Researcher: The target is the ethyl tert-butyl ether degradation protein EthD: MAAICIMYPAGAFNLKYFLNNHMPLVQDTWGSEGLESWEAIQLSPGVPYMLQLVLKFEKMQQWDAASTGPNANKVFDDIANFCSVQPEIMRGTIRDSHRTTLKEKKIFGS

The starting design is a 94-residue minibinder: NEAIEILKKALKYVDERGSIGISIEVEDIDGIPWYRIAVAGLGMSIPIPSSPEVDRLVNKYFELNRKGLWKSPEAVEILKELIRLVIEYVKENQ

Backbone model:
Amino acid sequence: MAAICIMYPAGAFNLKYFLNNHMPLVQDTWGSEGLESWEAIQLSPGVPYMLQLVLKFEKMQQWDAASTGPNANKVFDDIANFCSVQPEIMRGTIRDSHRTTLKEKKIFGS
Amino acid sequence: NEAIEILKKALKYVDERGSIGISIEVEDIDGIPWYRIAVAGLGMSIPIPSSPEVDRLVNKYFELNRKGLWKSPEAVEILKELIRLVIEYVKENQ
């Protein structure tokens, strides 16, 4: 499984637009092109990035086709609406993963 | 060569769009950094291994981009020089 880590540098960043407009556009554009899941991670202050977006594809070739395909500029053209700089992209292969059994969480009576 | 023709088209796009739709993607393969030049709409991404010259250009481009200068003449020329190095790499490794 491929993980595409998209890092948005620190600076002007419209998080509301990113979550409410950009990510639905990404899902609509690449959901049928092999995008299996994504996570948007708001990073702690003091690092050179505002947000890390992780896209997961079954195969790296699906990312290659999606990001160079005829619809990719719909996504890339939209970046200027929420971020003043271009993102930095890192390609990765997921070597291992594990989901730990969730602890029972007490909301009241704690 | 199909890759070379795509990269020549990418040179023309940079003057109009800067880095919009052109991605420099980073990957570590067995401790060796690689870069991949991906161009939206052209259906291909082209890899090149790290080297002192490629690393310098990539790092300088990222430095300018983080300052918001990705459309500047300096950033545009760096992207063009990177694409030219990828073209040379493809020719040498056919």

How does it sit?

Modeller: All structures and binding outcomes here are computed predictions, not measurements. The binder's first strand pairs with target I89 and R91, while binder E25 and E27 form salt bridges to R91. Binder residues 41–44 hydrogen-bond around target T68. The first helix reaches target N73 and D77, and the second meets target P9, Y49, Q86 and E88.

Researcher: Binder V26 makes that strand pairing. What does V26F do?

Modeller: Predicted binding is stronger, making this the incumbent, the best design so far and the base for further substitutions. F26 keeps the backbone hydrogen bonds and rests against target M90, so added hydrophobic contact may explain the gain.

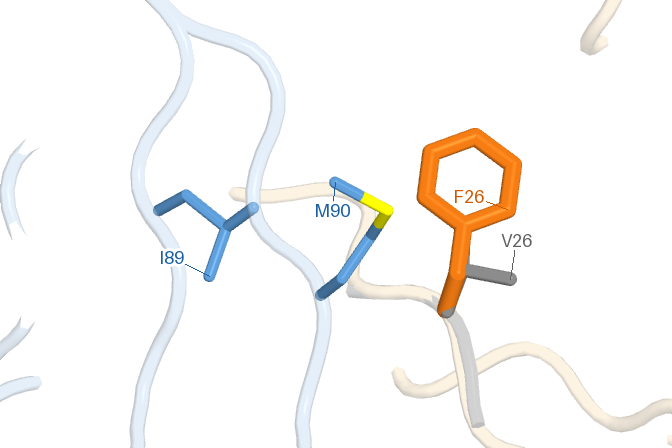
V26F beside target I89 and M90, with the old side chain gray, the new one orange and target residues blue. In every panel, a dashed line is a polar contact in that particular model; the text follows the consensus of the predictions, so the two can differ.

Researcher: And S23T/F26I? Binder S23 only grazes target F76 and I89, while F26 meets M90.

Modeller: Predicted binding weakens. T23 sits more closely against those residues, and I26 keeps the pairing and M90 contact. Binder S45 loses a hydrogen bond to target D64, which may matter, but neither substitution is isolated.

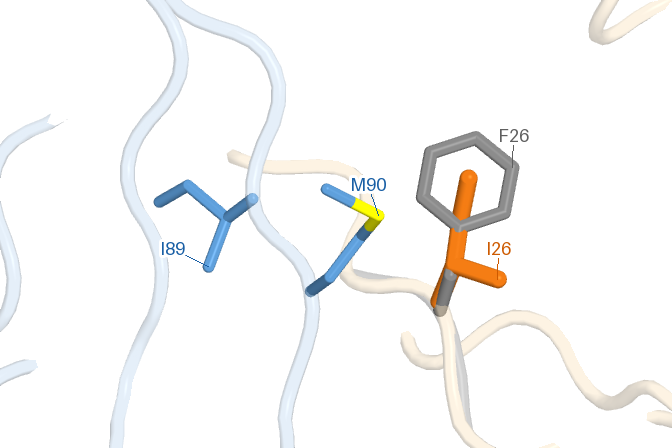
F26I beside target I89 and M90.

Researcher: Binder R66 touches target P9 and salt-bridges to E88. What about R66Y?

Modeller: It gives weaker predicted binding. Tyrosine still touches P9 and hydrogen-bonds to E88, but is uncharged, suggesting that the charge pairing is useful.

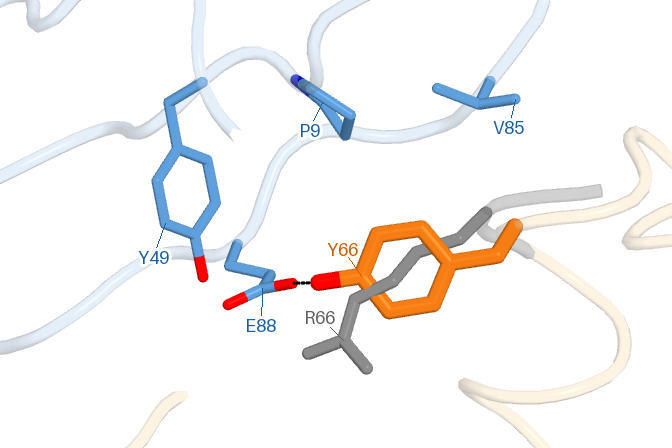
R66Y with target P9, Y49, V85 and E88.

Researcher: What about L42W/S45N/N65H/R66Q? Besides R66, it replaces binder L42, which skims target T68, and S45 and N65, which hydrogen-bond to target D64 and Q86 respectively.

Modeller: Predicted binding is far weaker, and the binder cannot be placed reliably. Disturbing several polar contacts at once is a plausible cause.

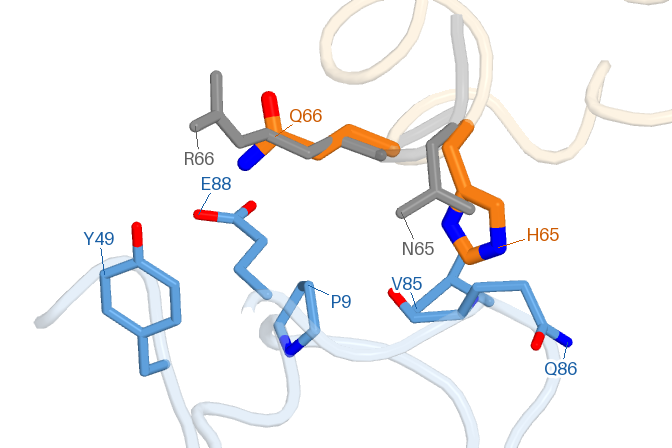
N65H/R66Q laid onto the earlier design's pose, near target P9, Y49, Q86 and E88.

Researcher: And E25K/F62L? Binder E25 lies against target W63, I89 and R91, and F62 against target E88.

Modeller: Much weaker binding is predicted, with no dependable pose. Lysine would turn attraction to target R91 into repulsion, though F62L may contribute.

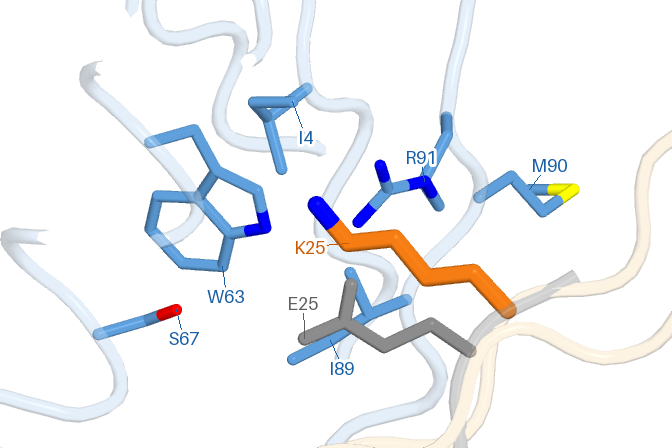
E25K laid onto the earlier design's pose, near target W63, I89 and R91.

Researcher: R17S/E25R/R36W/F62K changes those positions too, plus binder R17, salt-bridged to target D77, and R36, beside target R91. How does it fare?

Modeller: Predicted binding is far weaker, and the arrangement is uncertain. Serine cannot keep the D77 salt bridge, and arginine at 25 would face positive R91. Either could hurt.

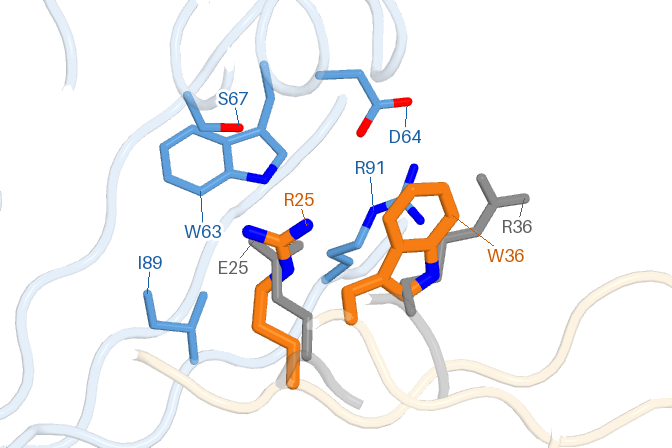
E25R/R36W with target W63, D64, I89 and R91.

Researcher: Binder G41 shares a backbone hydrogen bond with target T68. What follows from G41S?

Modeller: Predicted binding weakens sharply. Serine loses that bond and only brushes target T68, G69 and N73. The loop probably needs a backbone shape or close approach that glycine allows.

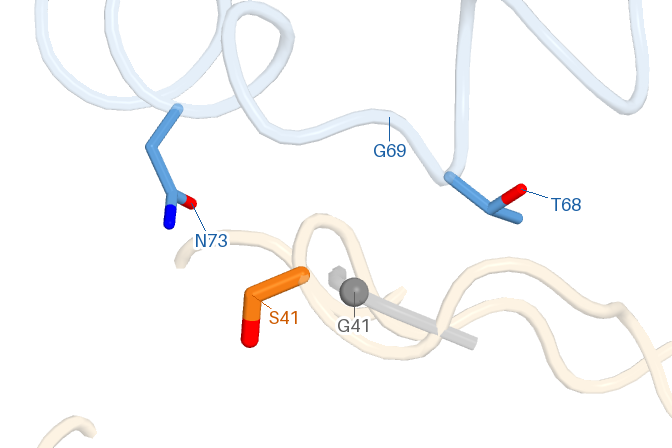
G41S beside target T68, G69 and N73.

Researcher: And F26Y/R36D/M44N/G68S? Binder F26 and R36 meet the target strand, M44's backbone bonds to target T68, and G68 grazes target S84 and V85.

Modeller: This trial has much weaker predicted binding and no trustworthy pose. Aspartate might seem a good partner for target R91, but its effect cannot be separated from the rest.

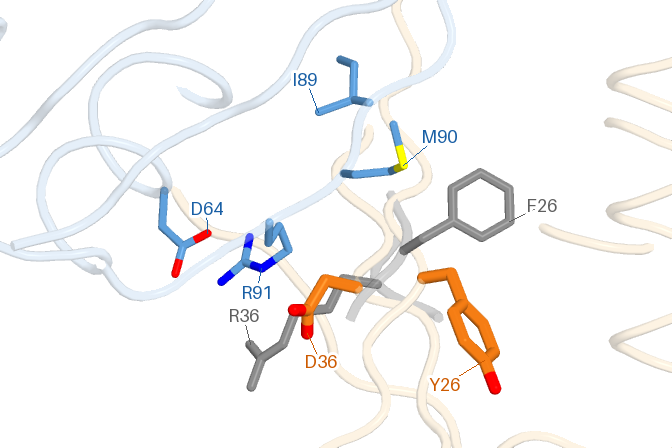
F26Y/R36D laid onto the earlier design's pose, near target D64, I89, M90 and R91.

Researcher: What about E25Q/V39A/M44L/F62R? Binder E25 bridges to target R91 but sits near acidic D64. Binder V39 skims target T68, M44 bonds to it, and F62 touches target E88.

Modeller: Predicted binding strengthens, and this becomes the incumbent. Q25 hydrogen-bonds to target W63 and R91, plausibly keeping the fit while removing repulsion from D64. A39, L44 and R62 make little contact, while binder Y13 and A40 gain hydrogen bonds to target N73. Credit belongs to the combination.

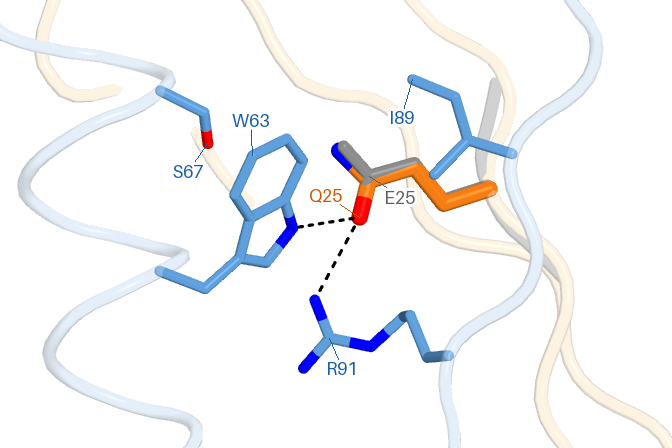
E25Q with target W63, S67, I89 and R91.

Researcher: And Q25K/R62T/N65F/G68P? Binder Q25 and N65 hydrogen-bond to the target, while R62 and G68 touch it lightly.

Modeller: Binding is predicted to be far weaker, with no reliable placement. A positive residue again would face target R91, but phenylalanine also cannot make N65's side-chain bond, and proline could distort the loop.

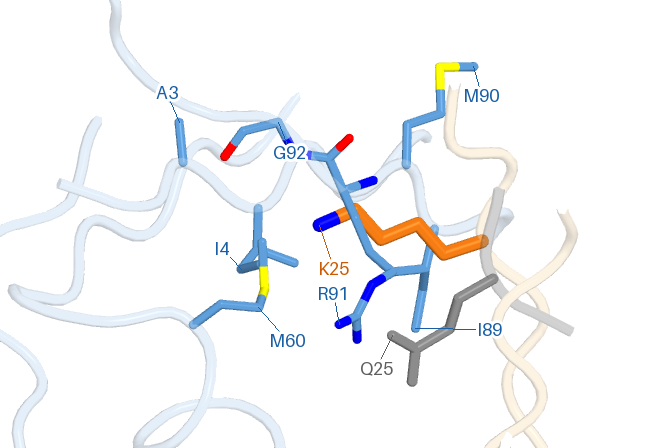
Q25K laid onto the earlier design's pose, near target I89, M90 and R91.

Researcher: Binder V86, in the third helix, has no consistent target contact. What does V86Y do?

Modeller: It greatly weakens predicted binding. Tyrosine also stays off the interface, yet binder I20 loses contact with target D77, and binder R66 with target P9. The larger ring may disturb the binder's own packing.

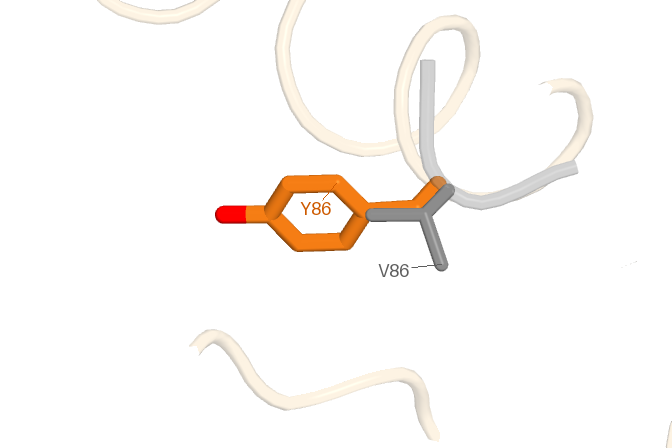
V86Y, with no target residue close enough to draw.

Researcher: Binder N65 rests on target Q86 and bonds to its backbone. What about N65K?

Modeller: Predicted binding is much weaker. Lysine bonds to the backbone of target P87 instead, and binder R66 loses target P9 and E88. The shorter amide probably helps position this helix.

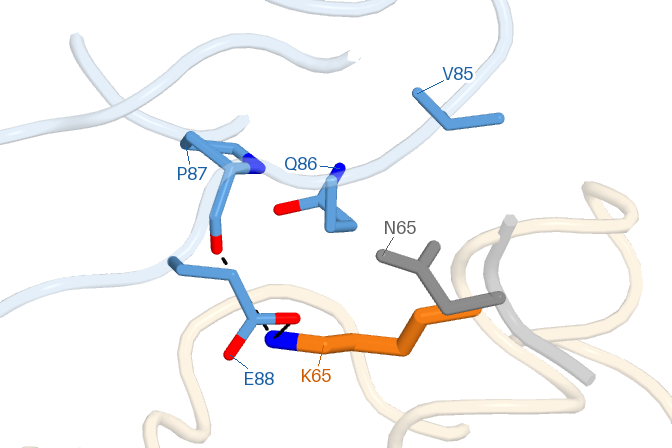
N65K beside target V85, Q86, P87 and E88.

Researcher: And S19G/V76I? Binder S19 brushes target Q86, and binder V76 makes no lasting contact.

Modeller: Stronger predicted binding makes this the incumbent. Neither new residue touches the target consistently. Binder R17 settles against target N73, while binder F26 leaves target M90. Loop shape or internal packing may be responsible, but the contacts do not settle it.

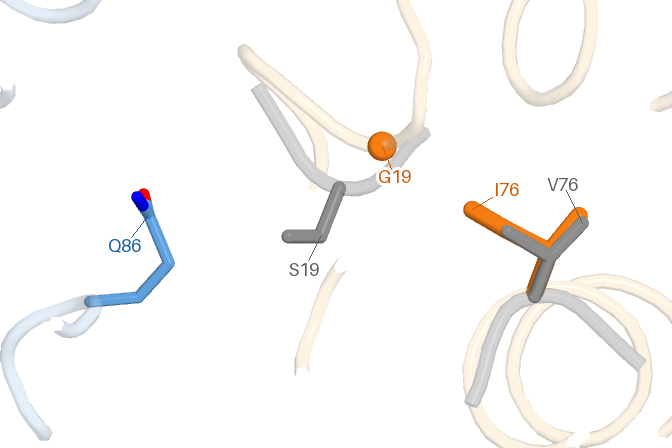
S19G/V76I with target Q86.

Researcher: What about I20T/V86Y? Binder I20 now lies against target F76, and binder V86 remains off the interface.

Modeller: Predicted binding is weaker. T20 touches target D77 instead, and Y86 has no stable contact. Losing hydrophobic contact could hurt, but V86Y is already unfavorable alone, so I20T's effect is unclear.

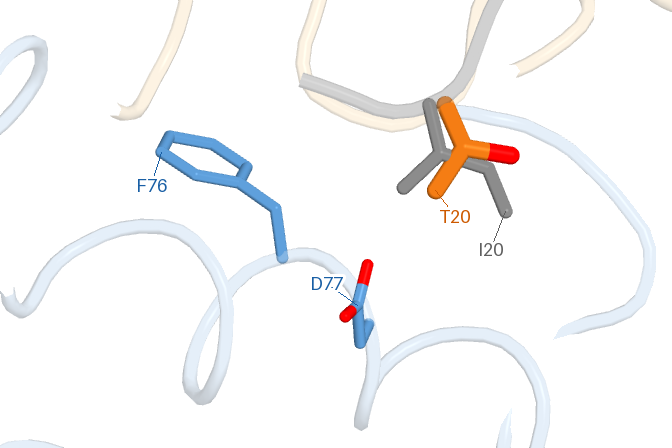
I20T beside target F76 and D77.

Researcher: And R36N/A38I/A39G/L44Y? Binder R36 meets target R91, and the others graze target T68.

Modeller: Far weaker binding is predicted. N36 removes a like-charge pairing and I38 presses against T68, but binder Q25 loses its bond to target R91, and binder I20 leaves target F76. Added bulk or a loosened strand may shift the fit.

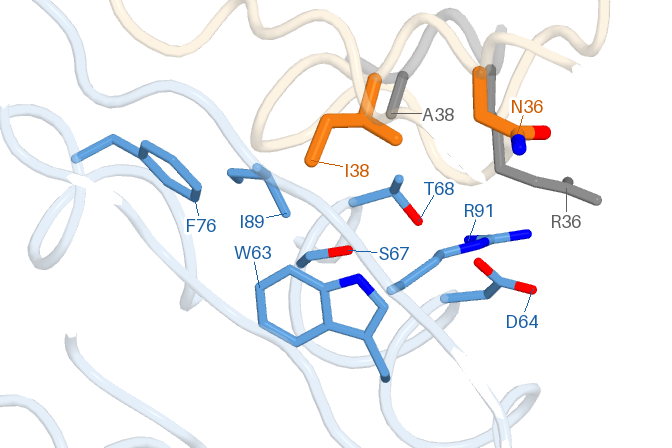
R36N/A38I with target W63, D64, T68, F76 and R91.

Researcher: Binder A40 touches target A72 and F76, and its backbone bonds to target N73. What does A40P do?

Modeller: Predicted binding weakens. Proline contacts the same residues but loses the hydrogen bond, possibly because it lacks a backbone NH.

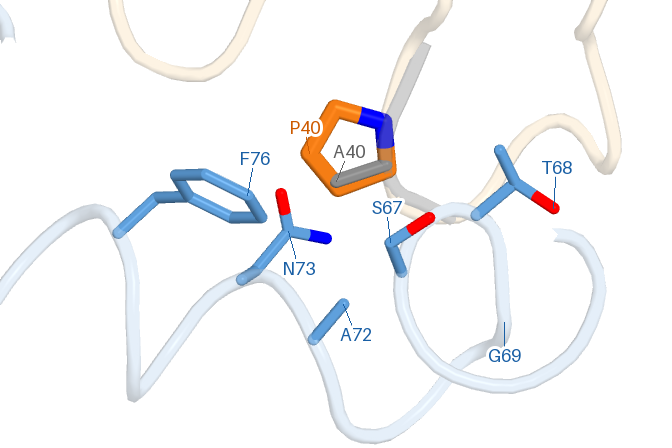
A40P with target A72, N73 and F76.

Researcher: Which design is best overall?

Modeller: The incumbent, carrying S19G/E25Q/V26F/V39A/M44L/F62R/V76I, has a confidently modelled interface and far stronger predicted binding than the start: NEAIEILKKALKYVDERGGIGISIQFEDIDGIPWYRIAAAGLGLSIPIPSSPEVDRLVNKYRELNRKGLWKSPEAIEILKELIRLVIEYVKENQ

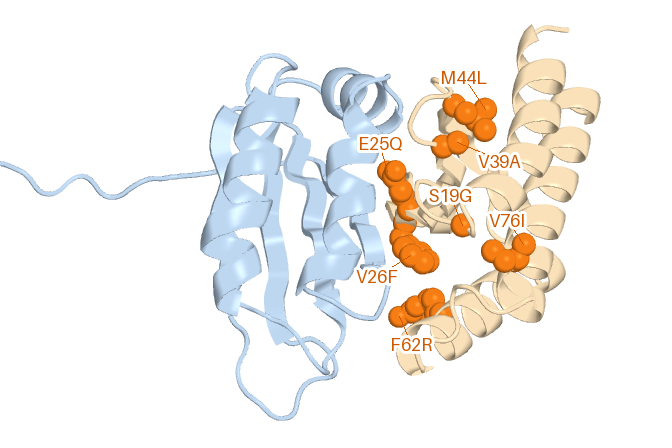
The final complex, with the target pale blue, the binder pale orange and side chains differing from the start as orange spheres.

Researcher: What does this target want from a binder?

Modeller: The predictions favor a strand paired with target I89 and R91, carrying a neutral amide at binder position 25, phenylalanine at 26 and an acid at 27. Contact with target M90 appears dispensable. In the loop beside target T68 and N73, they favor binder A40 and G41, small residues with backbones free to hydrogen-bond.

Target acids are met by arginines: binder R17 pairs with D77, and in the final model R62 and R66 pair with E88. Binder N65 supplies a short amide for the target Q86 backbone, W70 bonds to target S84, and hydrophobic I20 covers target F76.

The predictions disfavor proline at binder position 40, serine at 41, lysine at 65, and tyrosine at 66 or 86. Positive charge at 25 also looks worth avoiding, although that evidence comes only from combined substitutions.